Side-chain requirements of a minibinder against a Prp19/Pso4-like protein

The target, a Prp19/Pso4-like-domain-containing protein from Histomonas meleagridis, had the sequence: MIRCRLTGQIVQHPVITPCRHIFERSAIESHLNSSSFCPVCNQNLSLESLEDLEYIPIEATPATLREASFPSIMSSVQNEWNAIQEELHDLREKLATTQKELALTLYENDAAKRVIARLLAERGEIPDQ

The starting design, a three-helix minibinder of 84 residues, was: SESIAERAMRLVRTLNAAFSLELSEKMNDGTLTLEELDAKRAEYNKLMGQFVSVMTDPEDIEEARKNKDFMKGLFDKFSRLLNN

Here is the predicted structure of the unmutated complex.
């Protein structure tokens, strides 16, 4: 989240100066009505020198992300990814095994049905197929 | 309980939040230009595309499983993108 150097608040409409300071647009525009200088570094600023940041505001960041170091967050992401991959692998292997067992069971069922039909036909109870 | 797909999407959201937070801190410090910001967002989007592909494409999922160095390299690229 980007903060305005004048207000300290999270910016909604960020602008950047040639001196590389970020402000809320309304705040720096008000400041420039009474001063022609950057409030951080005192370089000359004009309204025409402000550039809008094409920036989608970050949605509320969980407090745990804000307080954690970036290397720690990346380690947690990598560990969770590895856990997900292992679970996916195990599920895929179980699915393949289950599919093989189903195919065998269907084959055995069909073979049993053919034997029953043959025996019933030999007894004259159903037509031969 | 949470599906594997929901867990994977939470990882994407976590990476997006962490990237956005770190990038914002560098902009607040005045250590990035707009041009550098745009370059880092473009590289992040490329890396995120690779990560999403390994979540959804069967060949990429199997490659990621067989080559742990590929995934470690991908996560190292995410880390380096924001620490430089």
């Amino acid at each position: 989240m980007i903060r305005c150097r004048l207000t300290g608040q999270i910016v909604q409409h960020p602008v950047i100066t040639p001196c590389r300071h970020i402000f809320e647009r309304s705040a720096i525009e008000s400041h420039l009505n009474s001063s022609s200088f950057c409030p951080v570094c005192n370089q000359n600023l004009s309204l025409e020198s402000l550039e809008d940041l094409e920036y989608i505001p970050i949605e509320a960041t969980p407090a745990t992300l804000r307080e954690a170091s970036f290397p720690s967050i990346m380690s947690s992401v990598q560990n969770e990814w590895n856990a997900i991959q292992e679970e996916l692998h195990d599920l895929r292997e179980k699915l393949a095994t289950t599919q093989k067992e189903l195919a065998l069971t269907l084959y055995e069922n069909d073979a049993a049905k053919r034997v029953i039909a043959r025996l019933l036909a030999e007894r004259g109870e159903i037509p031969d197929q | 309980s949470e599906s594997i797909a929901e867990r994977a999407m939470r990882l994407v959201r976590t990476l997006n939040a962490a990237f956005s937070l770190e990038l914002s801190e560098k902009m607040n410090d005045g250590t990035l230009t707009l041009e550098e910001l745009d370059a880092k967002r473009a590289e992040y989007n490329k890396l995120m595309g690779q990560f999403v592909s390994v979540m959804t494409d069967p060949e990429d999922i199997e490659e990621a499983r067989k080559n742990k160095d590929f995934m470690k390299g991908l996560f190292d690229k995410f880390s380096r993108l924001l620490n430089n």

The site included a target helix presenting F70, M74, V77, W81 and I84, with acidic E80 and E87 alongside, and strands and loops nearer the N-terminus. All structures and binding effects here are model predictions, which experiments might not reproduce. Mutations always refer to the binder, and each round was compared with the working design, the best up to that point.

1. L11→A shortened a first-helix leucine that lay against target V77, E80, W81 and I84. The predictions marked it as probably a worse binder. The variant could not be placed reliably, suggesting that alanine was too small to cover this largely hydrophobic patch.

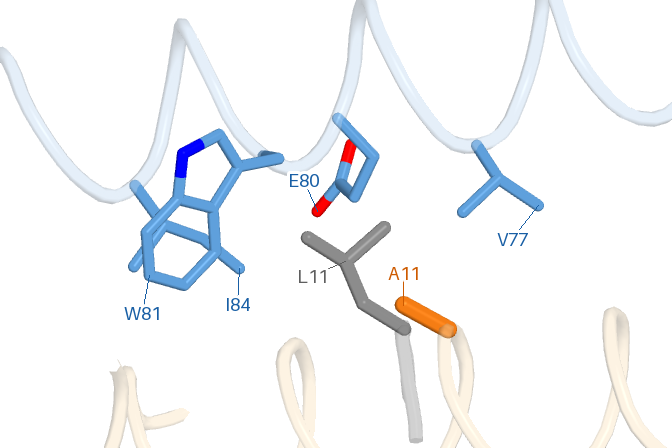
L11→A beside target V77, E80, W81 and I84, with the old side chain gray, the new one orange and target residues blue. Here and below, any dashes link polar atoms that lie close in one sampled model; the discussion ignores those that don't recur across predictions.

2. E22→K reversed the charge of a first-helix residue that grazed target F70. What it produced was tighter predicted binding, and it entered the working design. Lysine rested against the ring, as did binder L21, and its long aliphatic stem may have suited that surface better than a carboxylate.

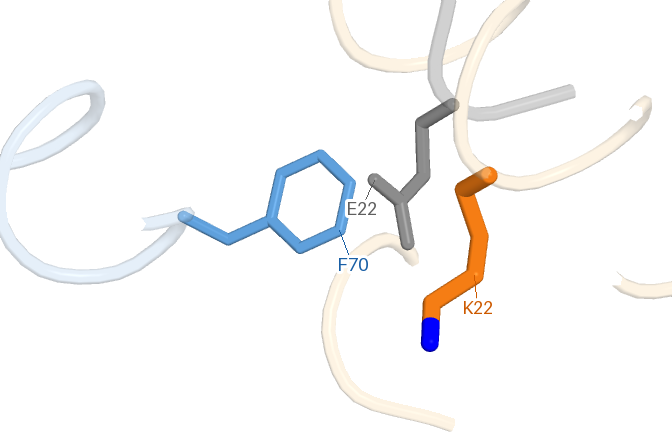
E22→K with target F70.

3. K22→F replaced that lysine, while K68→M altered a third-helix residue with no regular contact. The variant was predicted to bind about equally and was not kept. Phenylalanine still met target F70 and methionine found no partner, so a positive charge at 22 seemed dispensable.

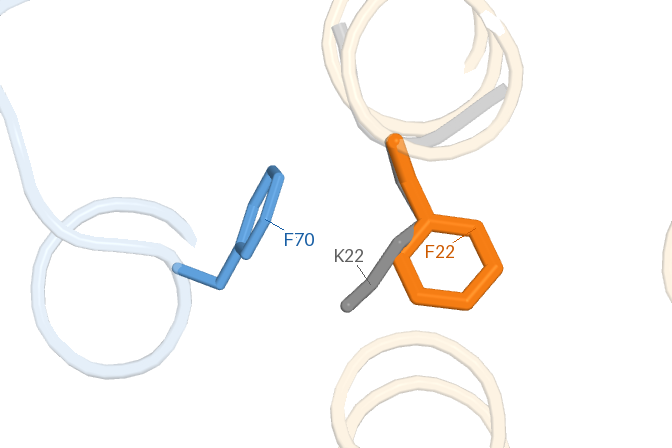
K22→F with target F70.

4. G30→D changed a loop glycine skimming target R20, and F75→R a third-helix ring lying against target M74, V77, Q78 and W81. The predicted strength of binding persisted, and neither was adopted. The binder shifted, with arginine touching target M74 and hydrogen-bonding to S75, while binder K22 bonded to the target backbone. These polar contacts perhaps offset the lost ring.

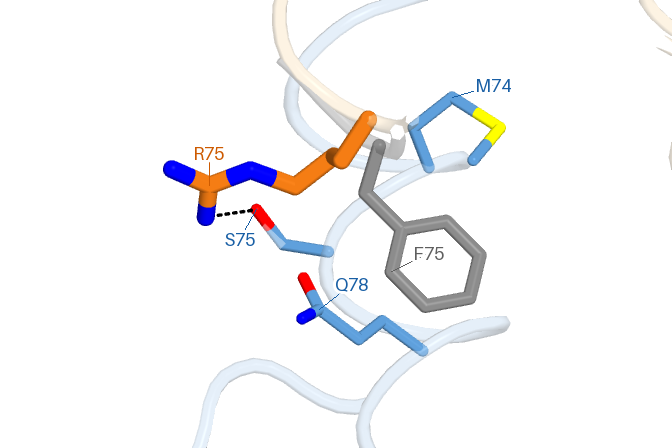
F75→R with target M74, S75 and Q78, the old binder superposed on the new pose.

5. F51→L exchanged a second-helix ring that rested on target W81. The result was modelled as a poorer binder. Despite new contacts elsewhere, leucine hardly reached the tryptophan, which apparently preferred a broad aromatic partner.

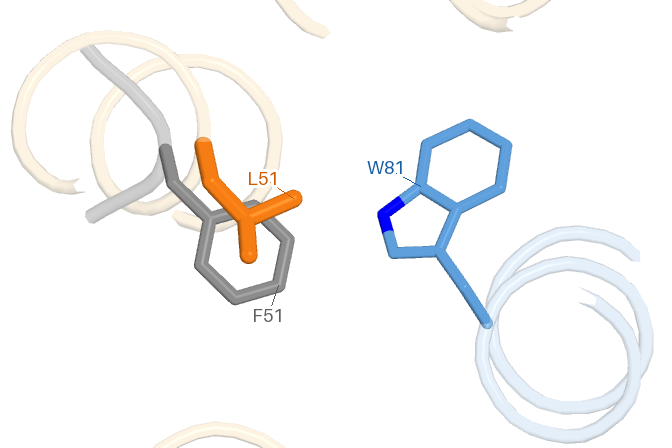
F51→L with target W81.

6. L15→A, L21→N, L32→Q and F78→Y were made together. L15 had touched target M74 and V77, L21 target M1 and F70, and F78 target M74, while the L32 backbone bonded to target R20. They produced much weaker predicted binding, with no dependable placement. Loss of hydrophobic surface was a plausible cause, though no mutation could be singled out.

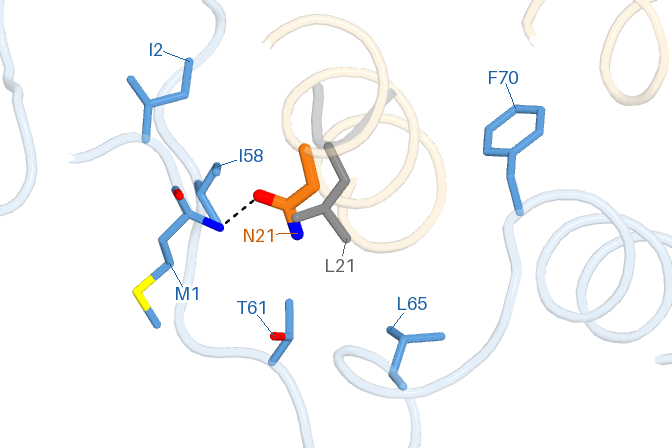
L21→N with target M1, I2, I58, T61, L65 and F70.

7. F51→V put a short, branched side chain in place of the ring on target W81. The variant was predicted to bind far worse, and its position was uncertain. Leucine and valine together suggested that the penalty grew as this side chain shrank.

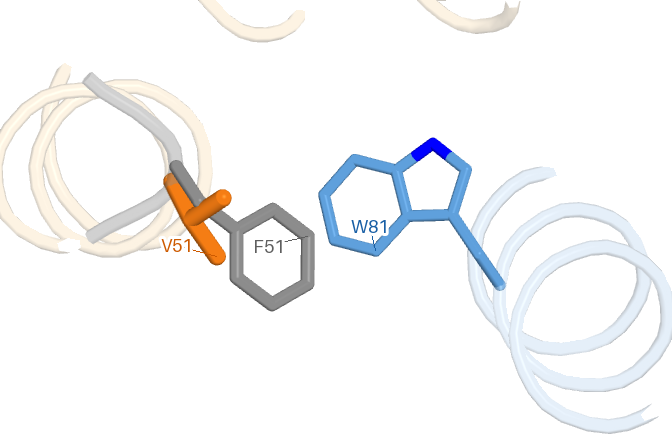
F51→V with target W81, superposed on the earlier pose.

8. L11→G, R41→L, V54→I and L82→F altered residues that respectively met target V77, E80 and W81; E54 and Y55; W81; and M74. Computed binding strength fell sharply, leaving no convincing arrangement. Given round 1, removing the leucine at 11 probably contributed, and glycine also tends to destabilize helices.

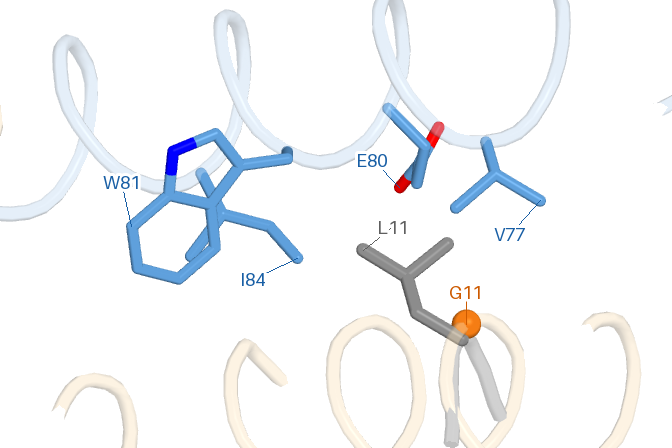
L11→G with target V77, E80, W81 and I84.

9. E25→S changed a first-helix residue at the edge of target F70, and F75→M the ring against target M74, V77, Q78 and W81. The model rated this a worse binder and could not position it securely. Flexible methionine may have covered that surface less well, although the serine's part was unresolved.

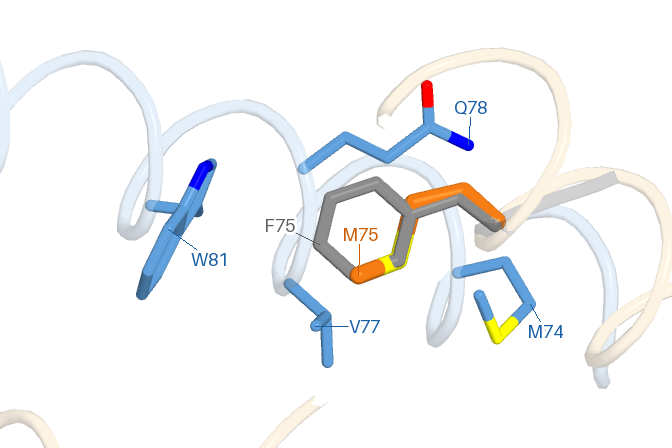
F75→M with target M74, V77, Q78 and W81, superposed on the earlier pose.

10. F75→L changed the same ring alone. It produced weaker predicted binding, again without a settled placement. Hydrophobicity alone seemed insufficient: leucine offered neither the flat face of phenylalanine nor the hydrogen bond that arginine had made.

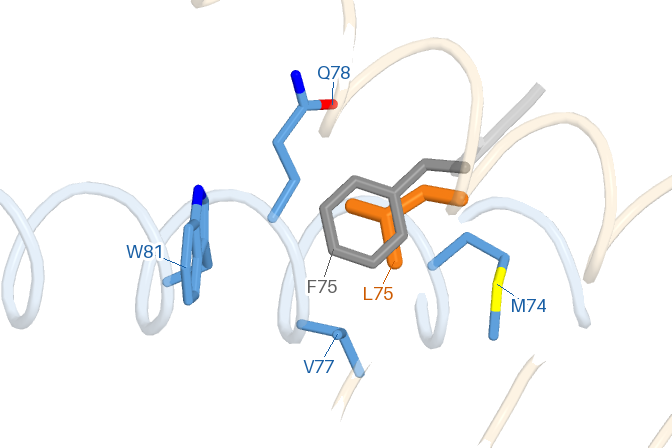
F75→L with target M74, V77, Q78 and W81.

11. N16→T, F19→H and K22→Y in the first helix accompanied N67→Y in the third. Of the old residues, only K22 regularly touched the target, at F70. The variant was predicted to bind far better and became the working design. In a shifted pose, T16 met target I58, H19 target F70 and M74, Y22 target F70, and Y67 target I56. Recruiting idle positions to hydrophobic surfaces probably helped, but the credit belonged to the set.

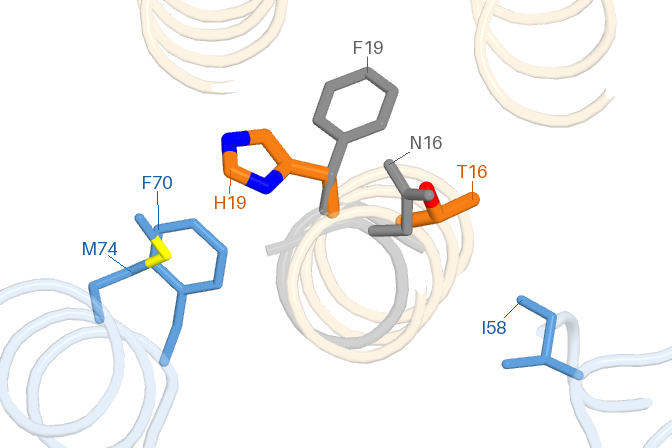
N16→T and F19→H with target I58, F70 and M74.

12. R7→I replaced a first-helix arginine that formed salt bridges with target E80 and E87 and lay against I84, while N84→D changed the binder's last residue, which brushed target R20. Predicted binding strength shrank greatly, and the placement became unreliable. Isoleucine cannot pair with glutamates, a likely explanation, though the aspartate was not tested separately.

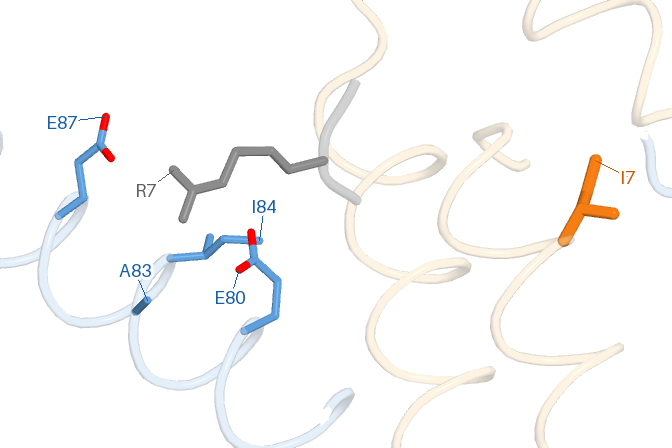
R7→I with target E80, A83, I84 and E87, superposed on the earlier pose.

13. F70→W enlarged the binder's own F70, a third-helix residue against target E54 and I56. It was modelled as a much worse binder. The pose moved, tryptophan held no lasting contact, and binder T16 and H19 lost target I58 and F70, respectively. The larger ring presumably did not fit the earlier arrangement.

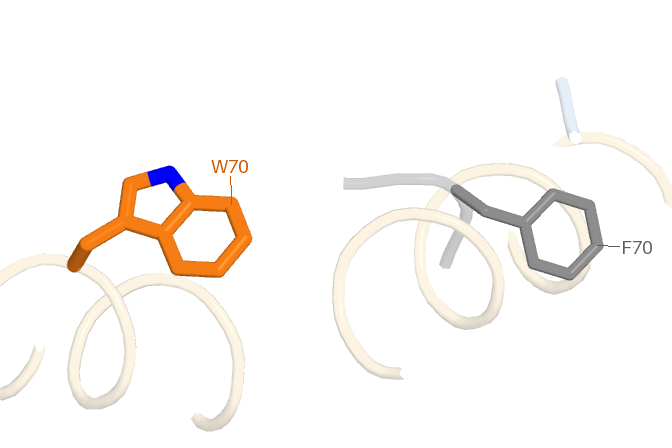
F70→W, with the old binder superposed on the new pose and no target residue near enough to draw.

14. Q50→E changed a second-helix residue that touched and hydrogen-bonded to target W81, and N84→Q lengthened the terminal residue near target R20. The pair produced tighter predicted binding and joined the working design. Glutamate retained both interactions, and glutamine bonded to the backbone of target P18. A charged acceptor for the indole NH or the longer terminal reach might have been responsible.

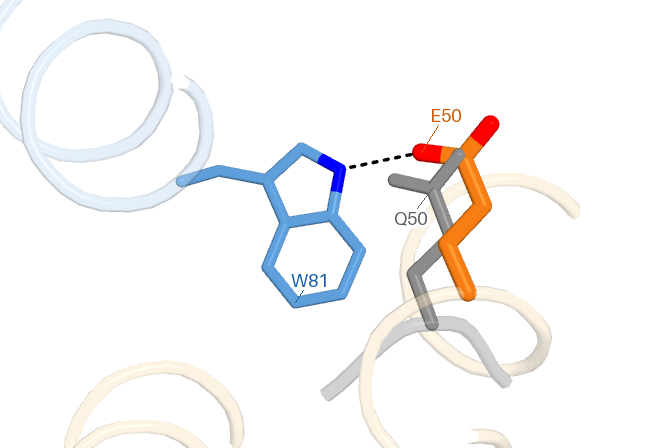
Q50→E with target W81.

15. D29→G, K40→I, V54→I and L81→K changed residues that respectively grazed target R5, touched F70, lay against W81 and L88, and met I16, P18 and R20. The variant was predicted to bind far worse and had no trustworthy orientation. A charge against target I16 and P18, or crowding at W81, could have been at fault.

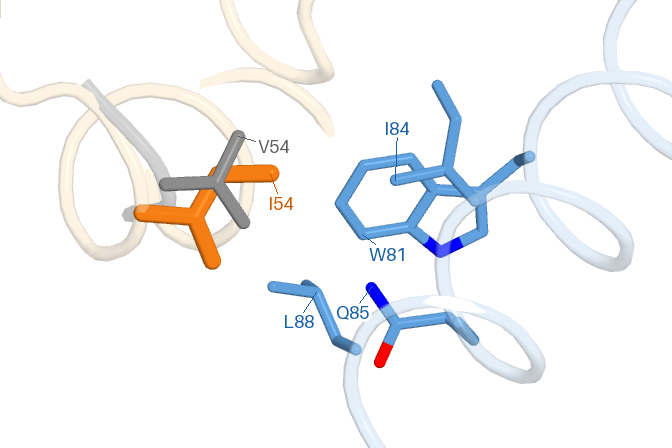
V54→I with target W81, I84, Q85 and L88, superposed on the earlier pose.

16. A17→K lengthened a first-helix residue just within reach of target T61 and L65, and F70→Y added a hydroxyl to the ring against target E54, Y55 and I56. Expected binding strength dropped steeply, with no clear docking. As with tryptophan, room at binder position 70 seemed limited, although the lysine might also have clashed.

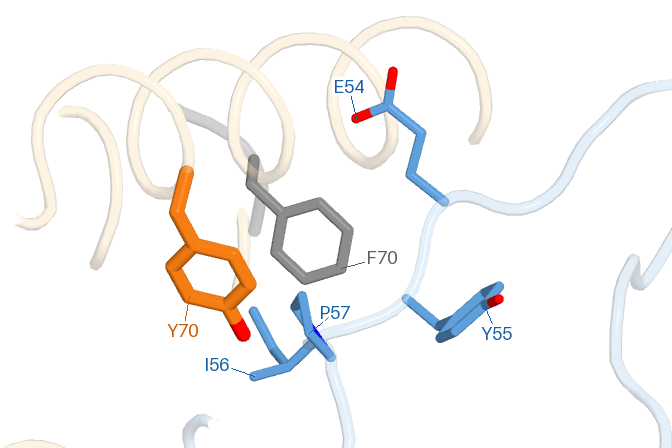
F70→Y with target E54, Y55, I56 and P57, superposed on the earlier pose.

17. A17→N, Y22→E, L34→K and L81→I were combined. A17 had bordered target T61 and L65, Y22 had covered target F70, L81 had met target I16, P18 and R20, and L34 had no regular partner. The model judged this a far worse binder and could not seat it reliably. Glutamate's return beside target F70 was a suspect, consistent with round 2.

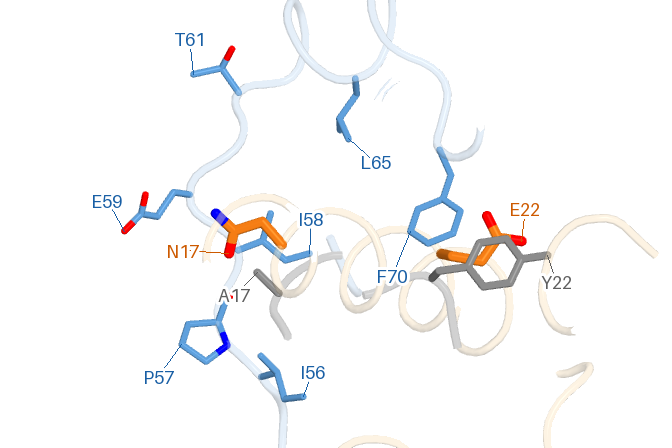
A17→N and Y22→E with target I56, I58, T61, L65 and F70.

18. N28→H replaced a first-helix residue hydrogen-bonded to target R5 and to the backbone of R3 and I22, while K40→A trimmed a second-helix contact with target F70. They produced weaker predicted binding. Histidine touched target I2 and I22 without those bonds, and alanine fell out of contact; either loss could have mattered.

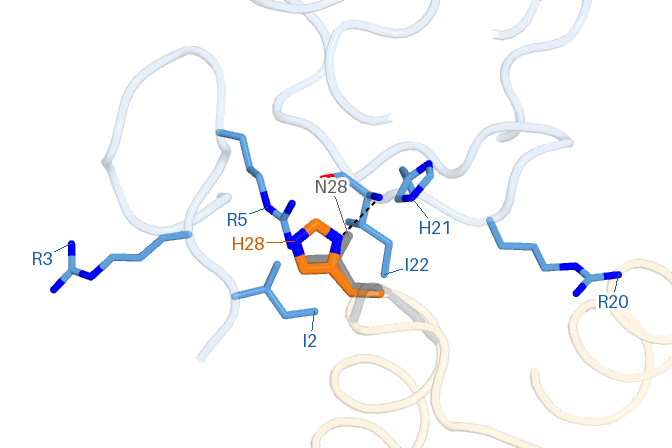
N28→H with target I2, R3, R5, R20 and I22.

19. L21→M, L47→R, R80→Q and L81→I changed residues that respectively touched target I2, skimmed M74 and Q78, formed a salt bridge with E51, and met I16, P18 and R20. The variant was predicted to bind about equally and was not adopted. The salt bridge vanished, but R47 hydrogen-bonded to target Q78, M21 bonded backbone to backbone with target M1, and I81 retained target I16 and R20. Gains and losses apparently balanced.

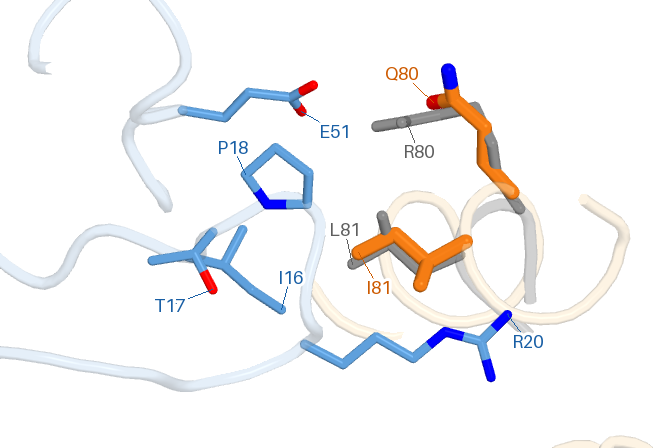
L81→I and R80→Q with target I16, T17, P18, R20 and E51.

The best design came from round 14 and was predicted to bind far better than the start, with a confidently modelled interface. It carried N16→T, F19→H, E22→Y, Q50→E, N67→Y and N84→Q: SESIAERAMRLVRTLTAAHSLYLSEKMNDGTLTLEELDAKRAEYNKLMGEFVSVMTDPEDIEEARKYKDFMKGLFDKFSRLLNQ

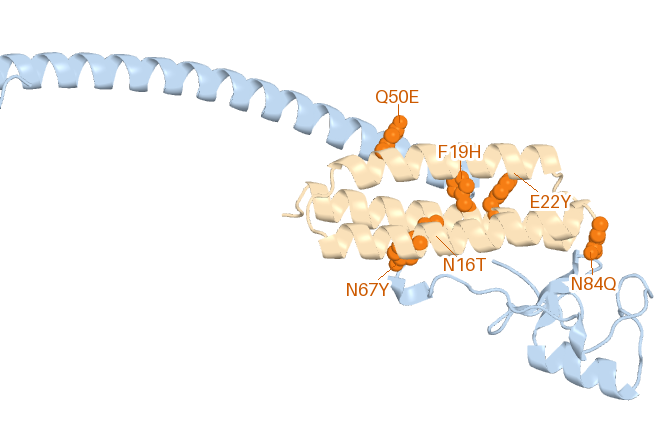
The final complex, with the target pale blue, the binder pale orange and side chains differing from the start as orange spheres.

The predictions favored hydrophobic cover of target V77 and W81, most clearly by leucine at binder position 11 and phenylalanine at 51, and a moderate-sized ring, phenylalanine, at 70 against target E54 to I56. Phenylalanine at 75 also outperformed leucine before the pose shifted, though it was not among the final contacts. Less certainly, because these mutations came in groups, they favored rings at 19 and 22 around target F70, T16 and Y67 against target I56, and an aliphatic residue at 81 against target I16. The preferred polar groups were R7 opposite target E80 and E87, N28 and Q84 against the target backbone, and E50 at target W81. The predictions argued against shrinking 11 or 51, enlarging 70, or placing an acid at 22.